Scientist: This site on the phage XkdN-like protein from Lactobacillaceae mixes small and greasy side chains with charged ones, mostly on helices. How does a binder cover the nonpolar parts while satisfying their polar neighbors?

The target: MAQVNISDFLAQNVSNEPVTEEVRFKRFKSPFIIKEITNDESDQLTKQATVRHIDKRTRQVVEQTDATKYAELLVVASVVQPNLNSAELQKSYGTMGKPVETLKKMLKFSELNELTQRVTDLVGVNNNLDEDVDTVKK

The starting minibinder, 65 residues long: QSEAERLMRMVRNFLEQMERGEVSKSSKVITLNVFERLAQRIPLTEEQKRVFRRLLRKIRRRMNR

Predicted starting complex, target first:
């Protein structure tokens, strides 16, 4: 009865559906849908936000992650609905090729703040599941 | 511990961008929100917490500039 099969862990038998959440704003007929970010996605965002330059003092190549670019890419990557890469959507806001700028023009300040909080909380929950279990009684 | 060090480097980079005047109002909101929440989830030493609070204070003074 308590038999553990390796088949329980095979990729095809494990849910790959990301945790999602709806975020509703009064101005929009449809909700935003956001998702958790995988470790691979986070690594890719870090690479996208990292720049190389030569440190004038040491004359060595250094890599520095652009903090605002990383944070913006994280929020955009989390948004499943609307599709921020949609050419139609981007064109309607005058921000072709710029999903981050599309989001920033689409939302009011309060809405952007709320969406970012929800995205960051969703990402944090996945990263801290074991710790949250240990601290539930607080 | 490496996660805490990465967070601290990004927060310092954010402050540098703000000091150079390179951050739009909306980018300030997104970035501050992300890092404040990450700092709540990443275990930091007491020294790191003091540094983080000092960096945040400097960042917040620049939010309205």
């Amino acid at each position: 009865m308590a038999q553990v099969n390796i088949s329980d862990f095979l990729a095809q038998n494990v849910s790959n559906e990301p945790v999602t959440e709806e975020v509703r704003f009064k101005r929009f007929k449809s909700p935003f849908i956001i998702k958790e970010i995988t470790n691979d996605e986070s690594d890719q965002l870090t690479k996208q936000a990292t720049v190389r330059h030569i440190d004038k003092r040491t004359r060595q190549v250094v890599e520095q992650t652009d903090a605002t670019k990383y944070a913006e890419l994280l929020v955009v990557a989390s948004v499943v609905q609307p599709n921020l890469n949609s050419a139609e959507l981007q064109k309607s806001y005058g921000t072709m090729g710029k999903p981050v700028e599309t989001l920033k023009k689409m939302l009011k300040f309060s809405e952007l703040n709320e969406l970012t909080q929800r995205v960051t909380d969703l990402v944090g929950v996945n990263n801290n599941l074991d710790e949250d279990v240990d601290t539930v009684k607080k | 511990q490496s996660e805490a060090e990465r967070l601290m480097r990004m927060v310092r980079n954010f402050l540098e961008q703000m000091e150079r005047g390179e951050v739009s109002k909306s980018s300030k909101v997104i970035t501050l929100n992300v890092f404040e929440r990450l700092a709540q989830r990443i275990p930091l030493t007491e020294e790191q917490k003091r540094v983080f609070r000092r960096l945040l204070r400097k960042i917040r003074r620049r939010m309205n500039r």

Colleague: It uses two helices and their connecting loop. Every structure here is computed, and each effect on binding is a model's judgment of the interface, not a measurement.

Scientist: What about mutating phenylalanine 35 to leucine, on the binder's second helix? The ring rests on target Ala67.

Colleague: The modelled interface improves, making this the running best. Leucine keeps that contact, and binder Met10 and Thr31 now reach the same alanine, though Asn13 stops packing there. A smaller side chain may let the helices settle closer.

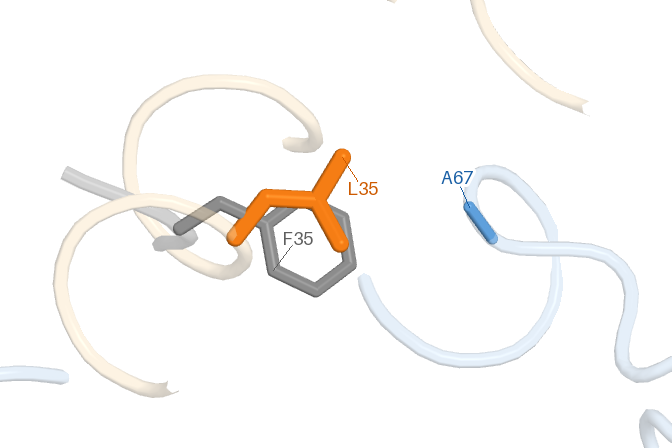
Phenylalanine 35 to leucine beside Ala67, with the old side chain gray, the new one orange and target residues blue. These views use one predicted model apiece and draw its polar contacts as dashes; the text follows the consensus of the predictions, so the two can differ.

Scientist: And serine 26 to glutamine? It sits early in that helix, against target Lys104.

Colleague: That comes out ahead in the prediction and is carried forward. Glutamine hydrogen-bonds to the lysine's backbone and also packs on target Leu112. Its extra reach probably outweighs binder Leu35 slipping away from target Ala67.

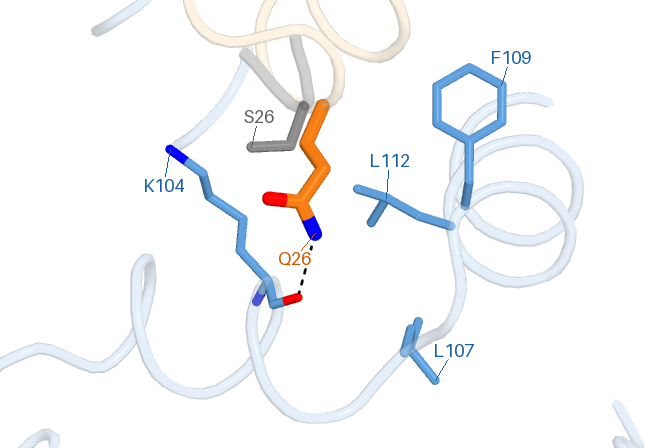
Serine 26 to glutamine, with target Lys104, Leu107, Phe109 and Leu112.

Scientist: A turn along, isoleucine 30 to arginine? The isoleucine lies against target Ala71, Glu72, Leu112 and Thr116.

Colleague: The modelled interface deteriorates sharply. Arginine touches target Leu112 and Asn113 but abandons the rest, and binder Asn13, Gln17 and Gln26 lose hydrogen bonds. A long, charged side chain seems ill suited to this largely nonpolar patch.

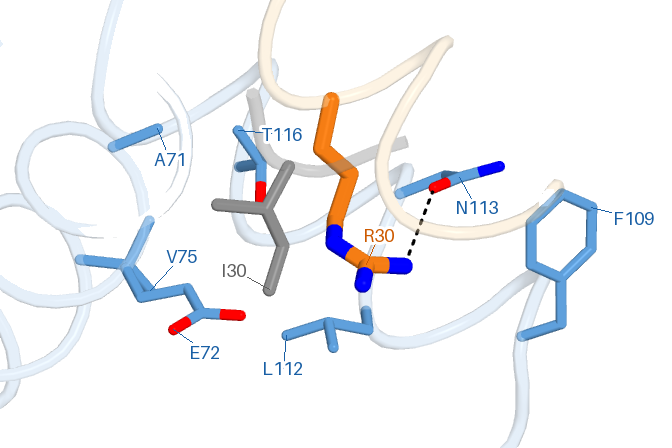
Isoleucine 30 to arginine, with target Ala71, Glu72, Leu112 and Asn113.

Scientist: On the first helix, phenylalanine 14 packs against target Thr68. What does phenylalanine 14 to tyrosine do?

Colleague: It is predicted to impair binding severely. The ring shifts to target Ala67, whose backbone loses its hydrogen bond with binder Asn13. Perhaps the added hydroxyl cannot be accommodated where the ring sat.

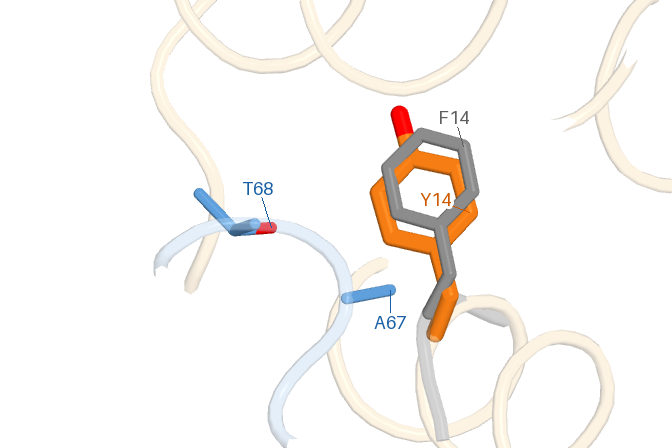
Phenylalanine 14 to tyrosine, with target Ala67 and Thr68.

Scientist: Take valine 23 to glutamine with isoleucine 30 to proline. The loop valine touches target Thr68; the isoleucine covers the patch around target Ala71.

Colleague: The pair falls far behind, and the prediction cannot place the binder reliably. Proline lacks the backbone amide hydrogen a helix needs, so it is a plausible cause, but either mutation could contribute.

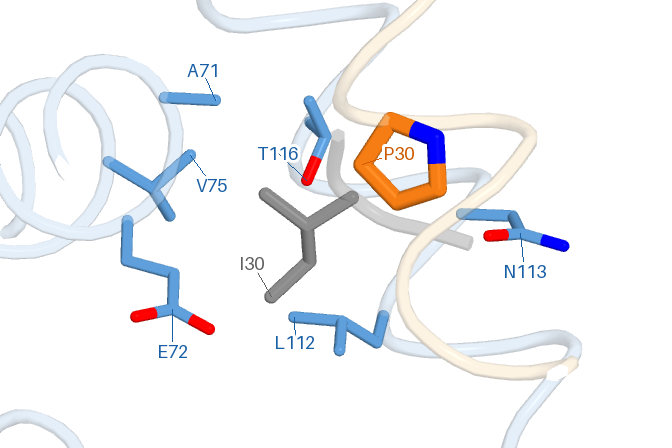
Isoleucine 30 to proline, with target Ala71, Glu72, Leu112 and Thr116.

Scientist: How about valine 34 to leucine? On the second helix, it meets target Tyr70, Ala71 and Leu74.

Colleague: Predicted binding suffers greatly. Leucine loses target Leu74, binder Met10 and Thr31 lose some packing, and binder Gln26 loses its backbone hydrogen bond. This suggests a tight fit, where a longer side chain displaces its neighbors.

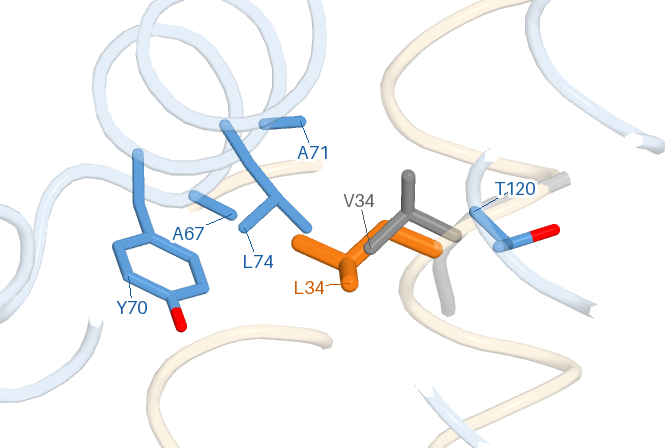
Valine 34 to leucine, with target Tyr70, Ala71 and Leu74.

Scientist: Lysine 25 to tyrosine? That lysine, near the start of the second helix, leans on target Phe109.

Colleague: The variant comes out behind in the prediction. Tyrosine touches the same phenylalanine, so the contacts leave the decline unexplained.

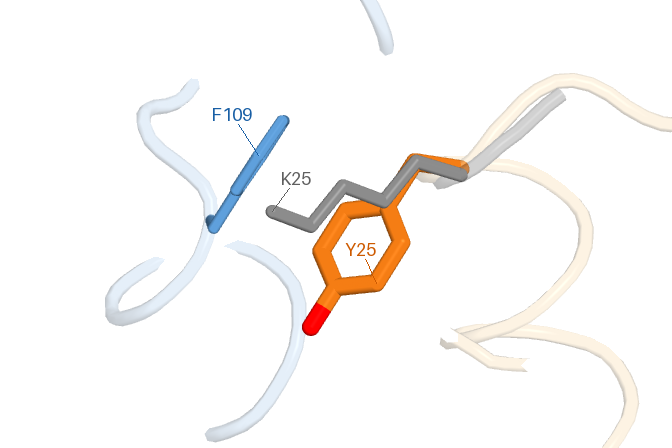
Lysine 25 to tyrosine beside target Phe109.

Scientist: Suppose we combine isoleucine 30 to serine with proline 43 to glutamate. The isoleucine packs between target Ala71 and Leu112, while the loop proline has no lasting target contact.

Colleague: The modelled interface deteriorates badly, leaving no dependable binding position. Small, polar serine may leave the patch uncovered, though losing the proline could also unsettle the binder.

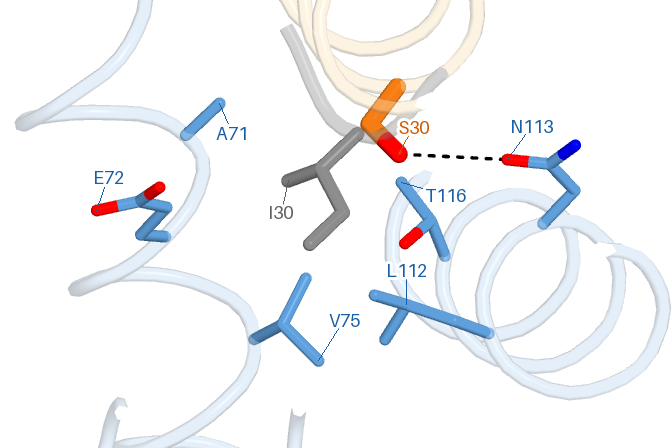
Isoleucine 30 to serine, with target Ala71, Glu72, Leu112 and Thr116.

Scientist: What of arginine 6 to leucine with arginine 9 to glutamine, on the first helix? Arg6 makes no consistent contact, and Arg9 just grazes target Glu63 and Gln64.

Colleague: Together they are predicted to improve binding, and both join the running best. Gln9 packs on target Gln64 and hydrogen-bonds to the backbone of target Thr65, while Leu6 brushes target Thr46 and Thr65. An amide plausibly suits that exposed strand backbone, but the credit cannot be divided.

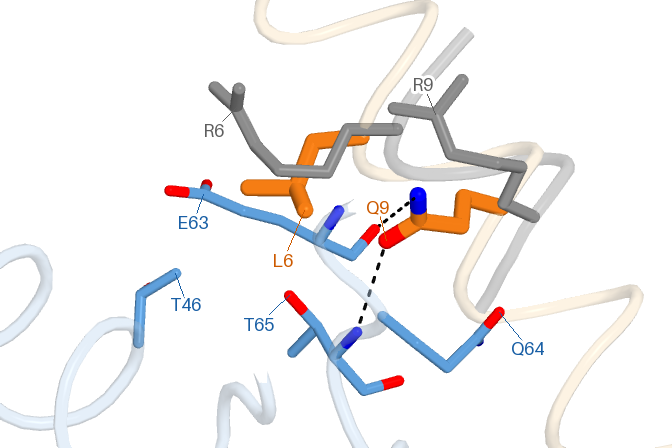
Arginine 9 to glutamine and arginine 6 to leucine, with target Thr46, Glu63, Gln64 and Thr65.

Scientist: Late in the second helix, arginine 41 to phenylalanine? The arginine lies against target Asn127.

Colleague: The prediction is essentially unchanged, so arginine stays. The ring packs on target Val123 and Gly124 instead, apparently trading one peripheral contact for others of similar worth.

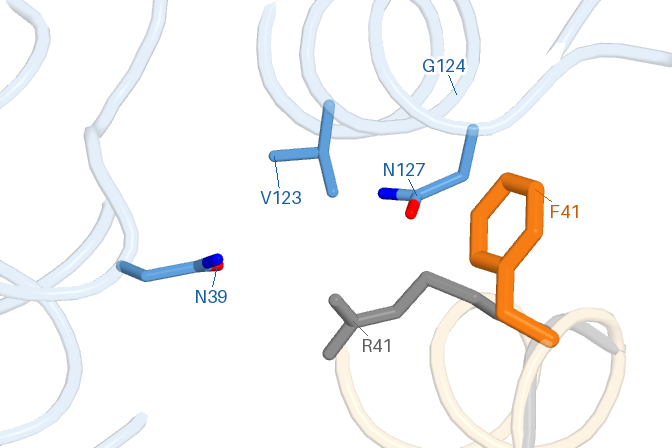
Arginine 41 to phenylalanine, with target Val123, Gly124 and Asn127.

Scientist: And isoleucine 30 to valine? In the running best, it contacts target Ala71, Glu72 and Leu112.

Colleague: The modelled interface holds level, and isoleucine is retained. Valine keeps those contacts, and binder Arg37 gains a salt bridge with target Asp121. Being branched and nonpolar, valine likely preserves what this patch needs.

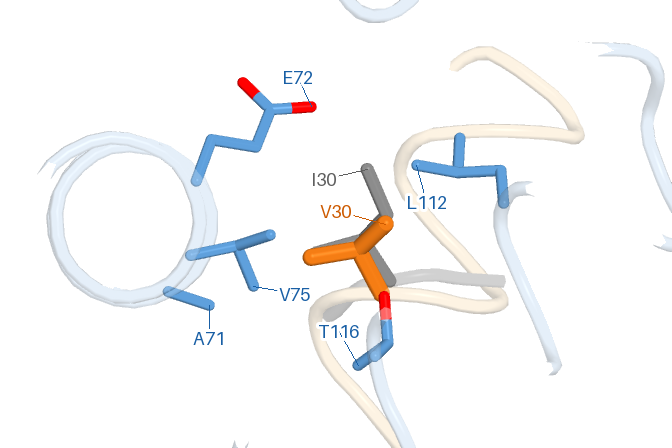
Isoleucine 30 to valine, with target Ala71, Glu72 and Leu112.

Scientist: What happens with phenylalanine 14 to arginine, replacing the ring on target Thr68?

Colleague: It drops far behind in the prediction, with no trustworthy arrangement of the complex. Considered alongside tyrosine, this suggests the position needs a wholly nonpolar side chain.

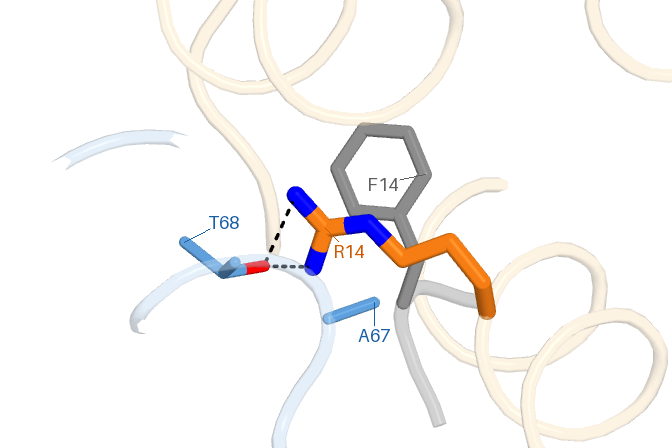
Phenylalanine 14 to arginine, with target Ala67 and Thr68.

Scientist: Leucine 35 to methionine, together with arginine 41 to histidine? The leucine now only skims target Ala67, and the arginine rests on target Asn127.

Colleague: That is predicted to impair binding. Methionine skims the same alanine, while histidine makes only glancing contact with target Gly124, Val125 and Asn126. Weaker packing at that edge may matter, but neither mutation is isolated.

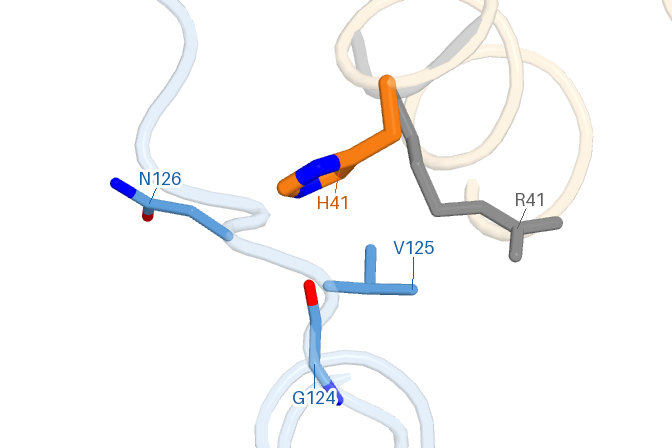
Arginine 41 to histidine, with the old binder laid onto the new pose near target Gly124, Val125 and Asn126.

Scientist: Valine 29 to asparagine? This second-helix valine touches target Phe109 and Asn113.

Colleague: Predicted binding is about the same, and valine stays. Asparagine keeps only the phenylalanine contact, and binder Asn33 loses its hydrogen bond to target Asn113. Binder Gln26 gains packing on target Phe109, which may compensate.

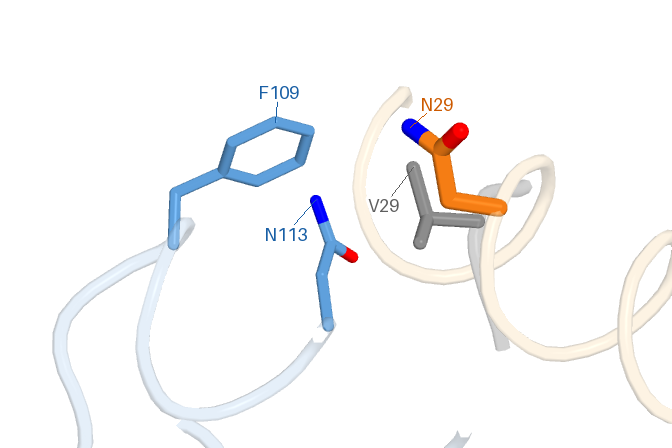
Valine 29 to asparagine, with target Phe109 and Asn113.

Scientist: Consider valine 34 to glutamine with arginine 37 to serine. The valine contacts target Tyr70, Ala71, Leu74 and Thr120; the arginine packs on that threonine and hydrogen-bonds to its backbone.

Colleague: The modelled interface deteriorates steeply. Glutamine loses target Leu74 and Thr120, and serine scarcely reaches the threonine. Leucine at 34 also lost target Leu74, hinting that valine's shape matters, though shortening the arginine may hurt too.

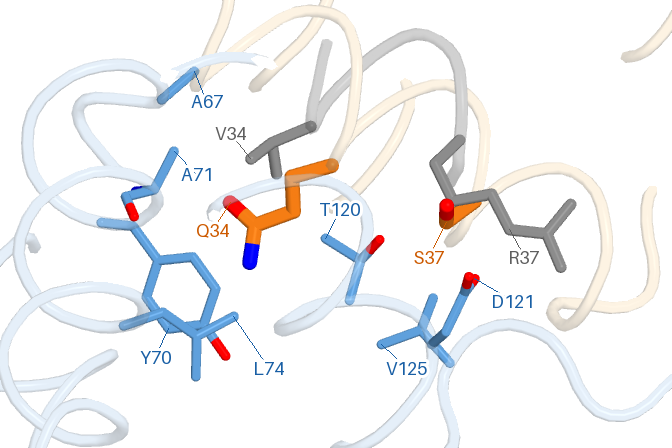
Valine 34 to glutamine and arginine 37 to serine, with target Tyr70, Ala71, Leu74 and Thr120.

Scientist: And methionine 10 to tyrosine with arginine 41 to lysine? The first-helix methionine packs on target Thr65, Ala67 and Tyr70, and the arginine on target Asn127.

Colleague: This variant comes out behind in the prediction. Tyrosine hydrogen-bonds to target Thr46, but binder Gln9 loses its hold on the strand, and lysine only grazes target Val123. The ring may crowd its neighbor, though the two effects cannot be separated.

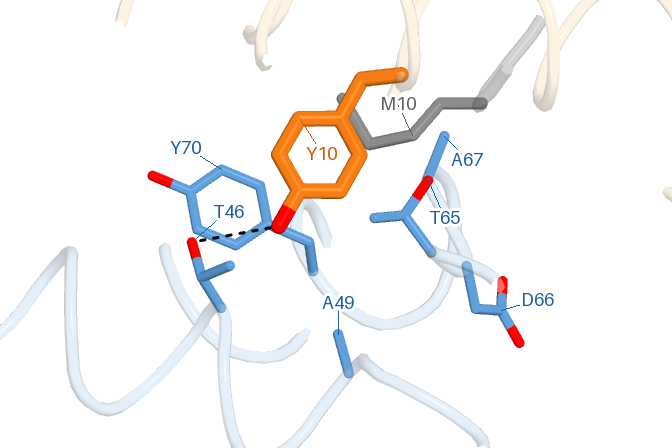
Methionine 10 to tyrosine, with target Thr46, Thr65, Ala67 and Tyr70.

Scientist: Which design is best overall?

Colleague: The one combining phenylalanine 35 to leucine, serine 26 to glutamine, arginine 6 to leucine and arginine 9 to glutamine. It comes out far ahead of the start, with a confidently predicted interface.

Its sequence: QSEAELLMQMVRNFLEQMERGEVSKQSKVITLNVLERLAQRIPLTEEQKRVFRRLLRKIRRRMNR

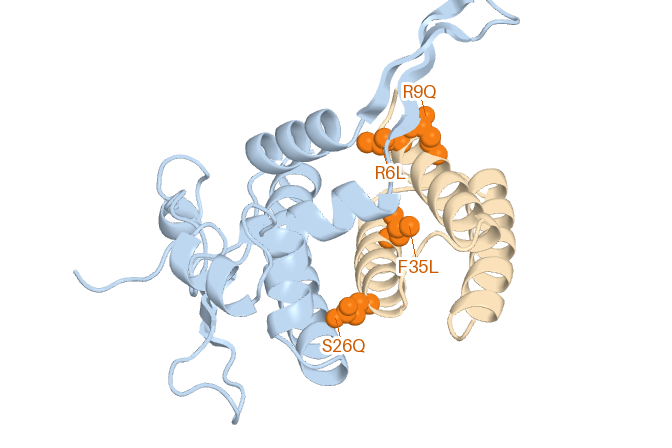
The final complex, with the target pale blue, the binder pale orange and the mutated side chains as orange spheres.

Scientist: So what does this target want from a binder?

Colleague: The predictions favor a closely fitted nonpolar center: binder Phe14 on target Thr68, isoleucine or valine at binder position 30 between target Ala71 and Leu112, and binder Val34 against target Leu74. Beside these, the best design keeps Met10, and leucine is preferred to phenylalanine at 35.

Around that center, they favor polar groups that reach the target's backbone: binder Gln26 to target Lys104 and, alongside Leu6, binder Gln9 to target Thr65. Binder Asn13, Gln17, Ser27, Asn33 and Arg37 supply further hydrogen bonds. Binder position 29 tolerates asparagine and 41 tolerates phenylalanine. The predictions argue against charge or added polarity at 14 and 30, longer side chains at 34, and tyrosine at 25.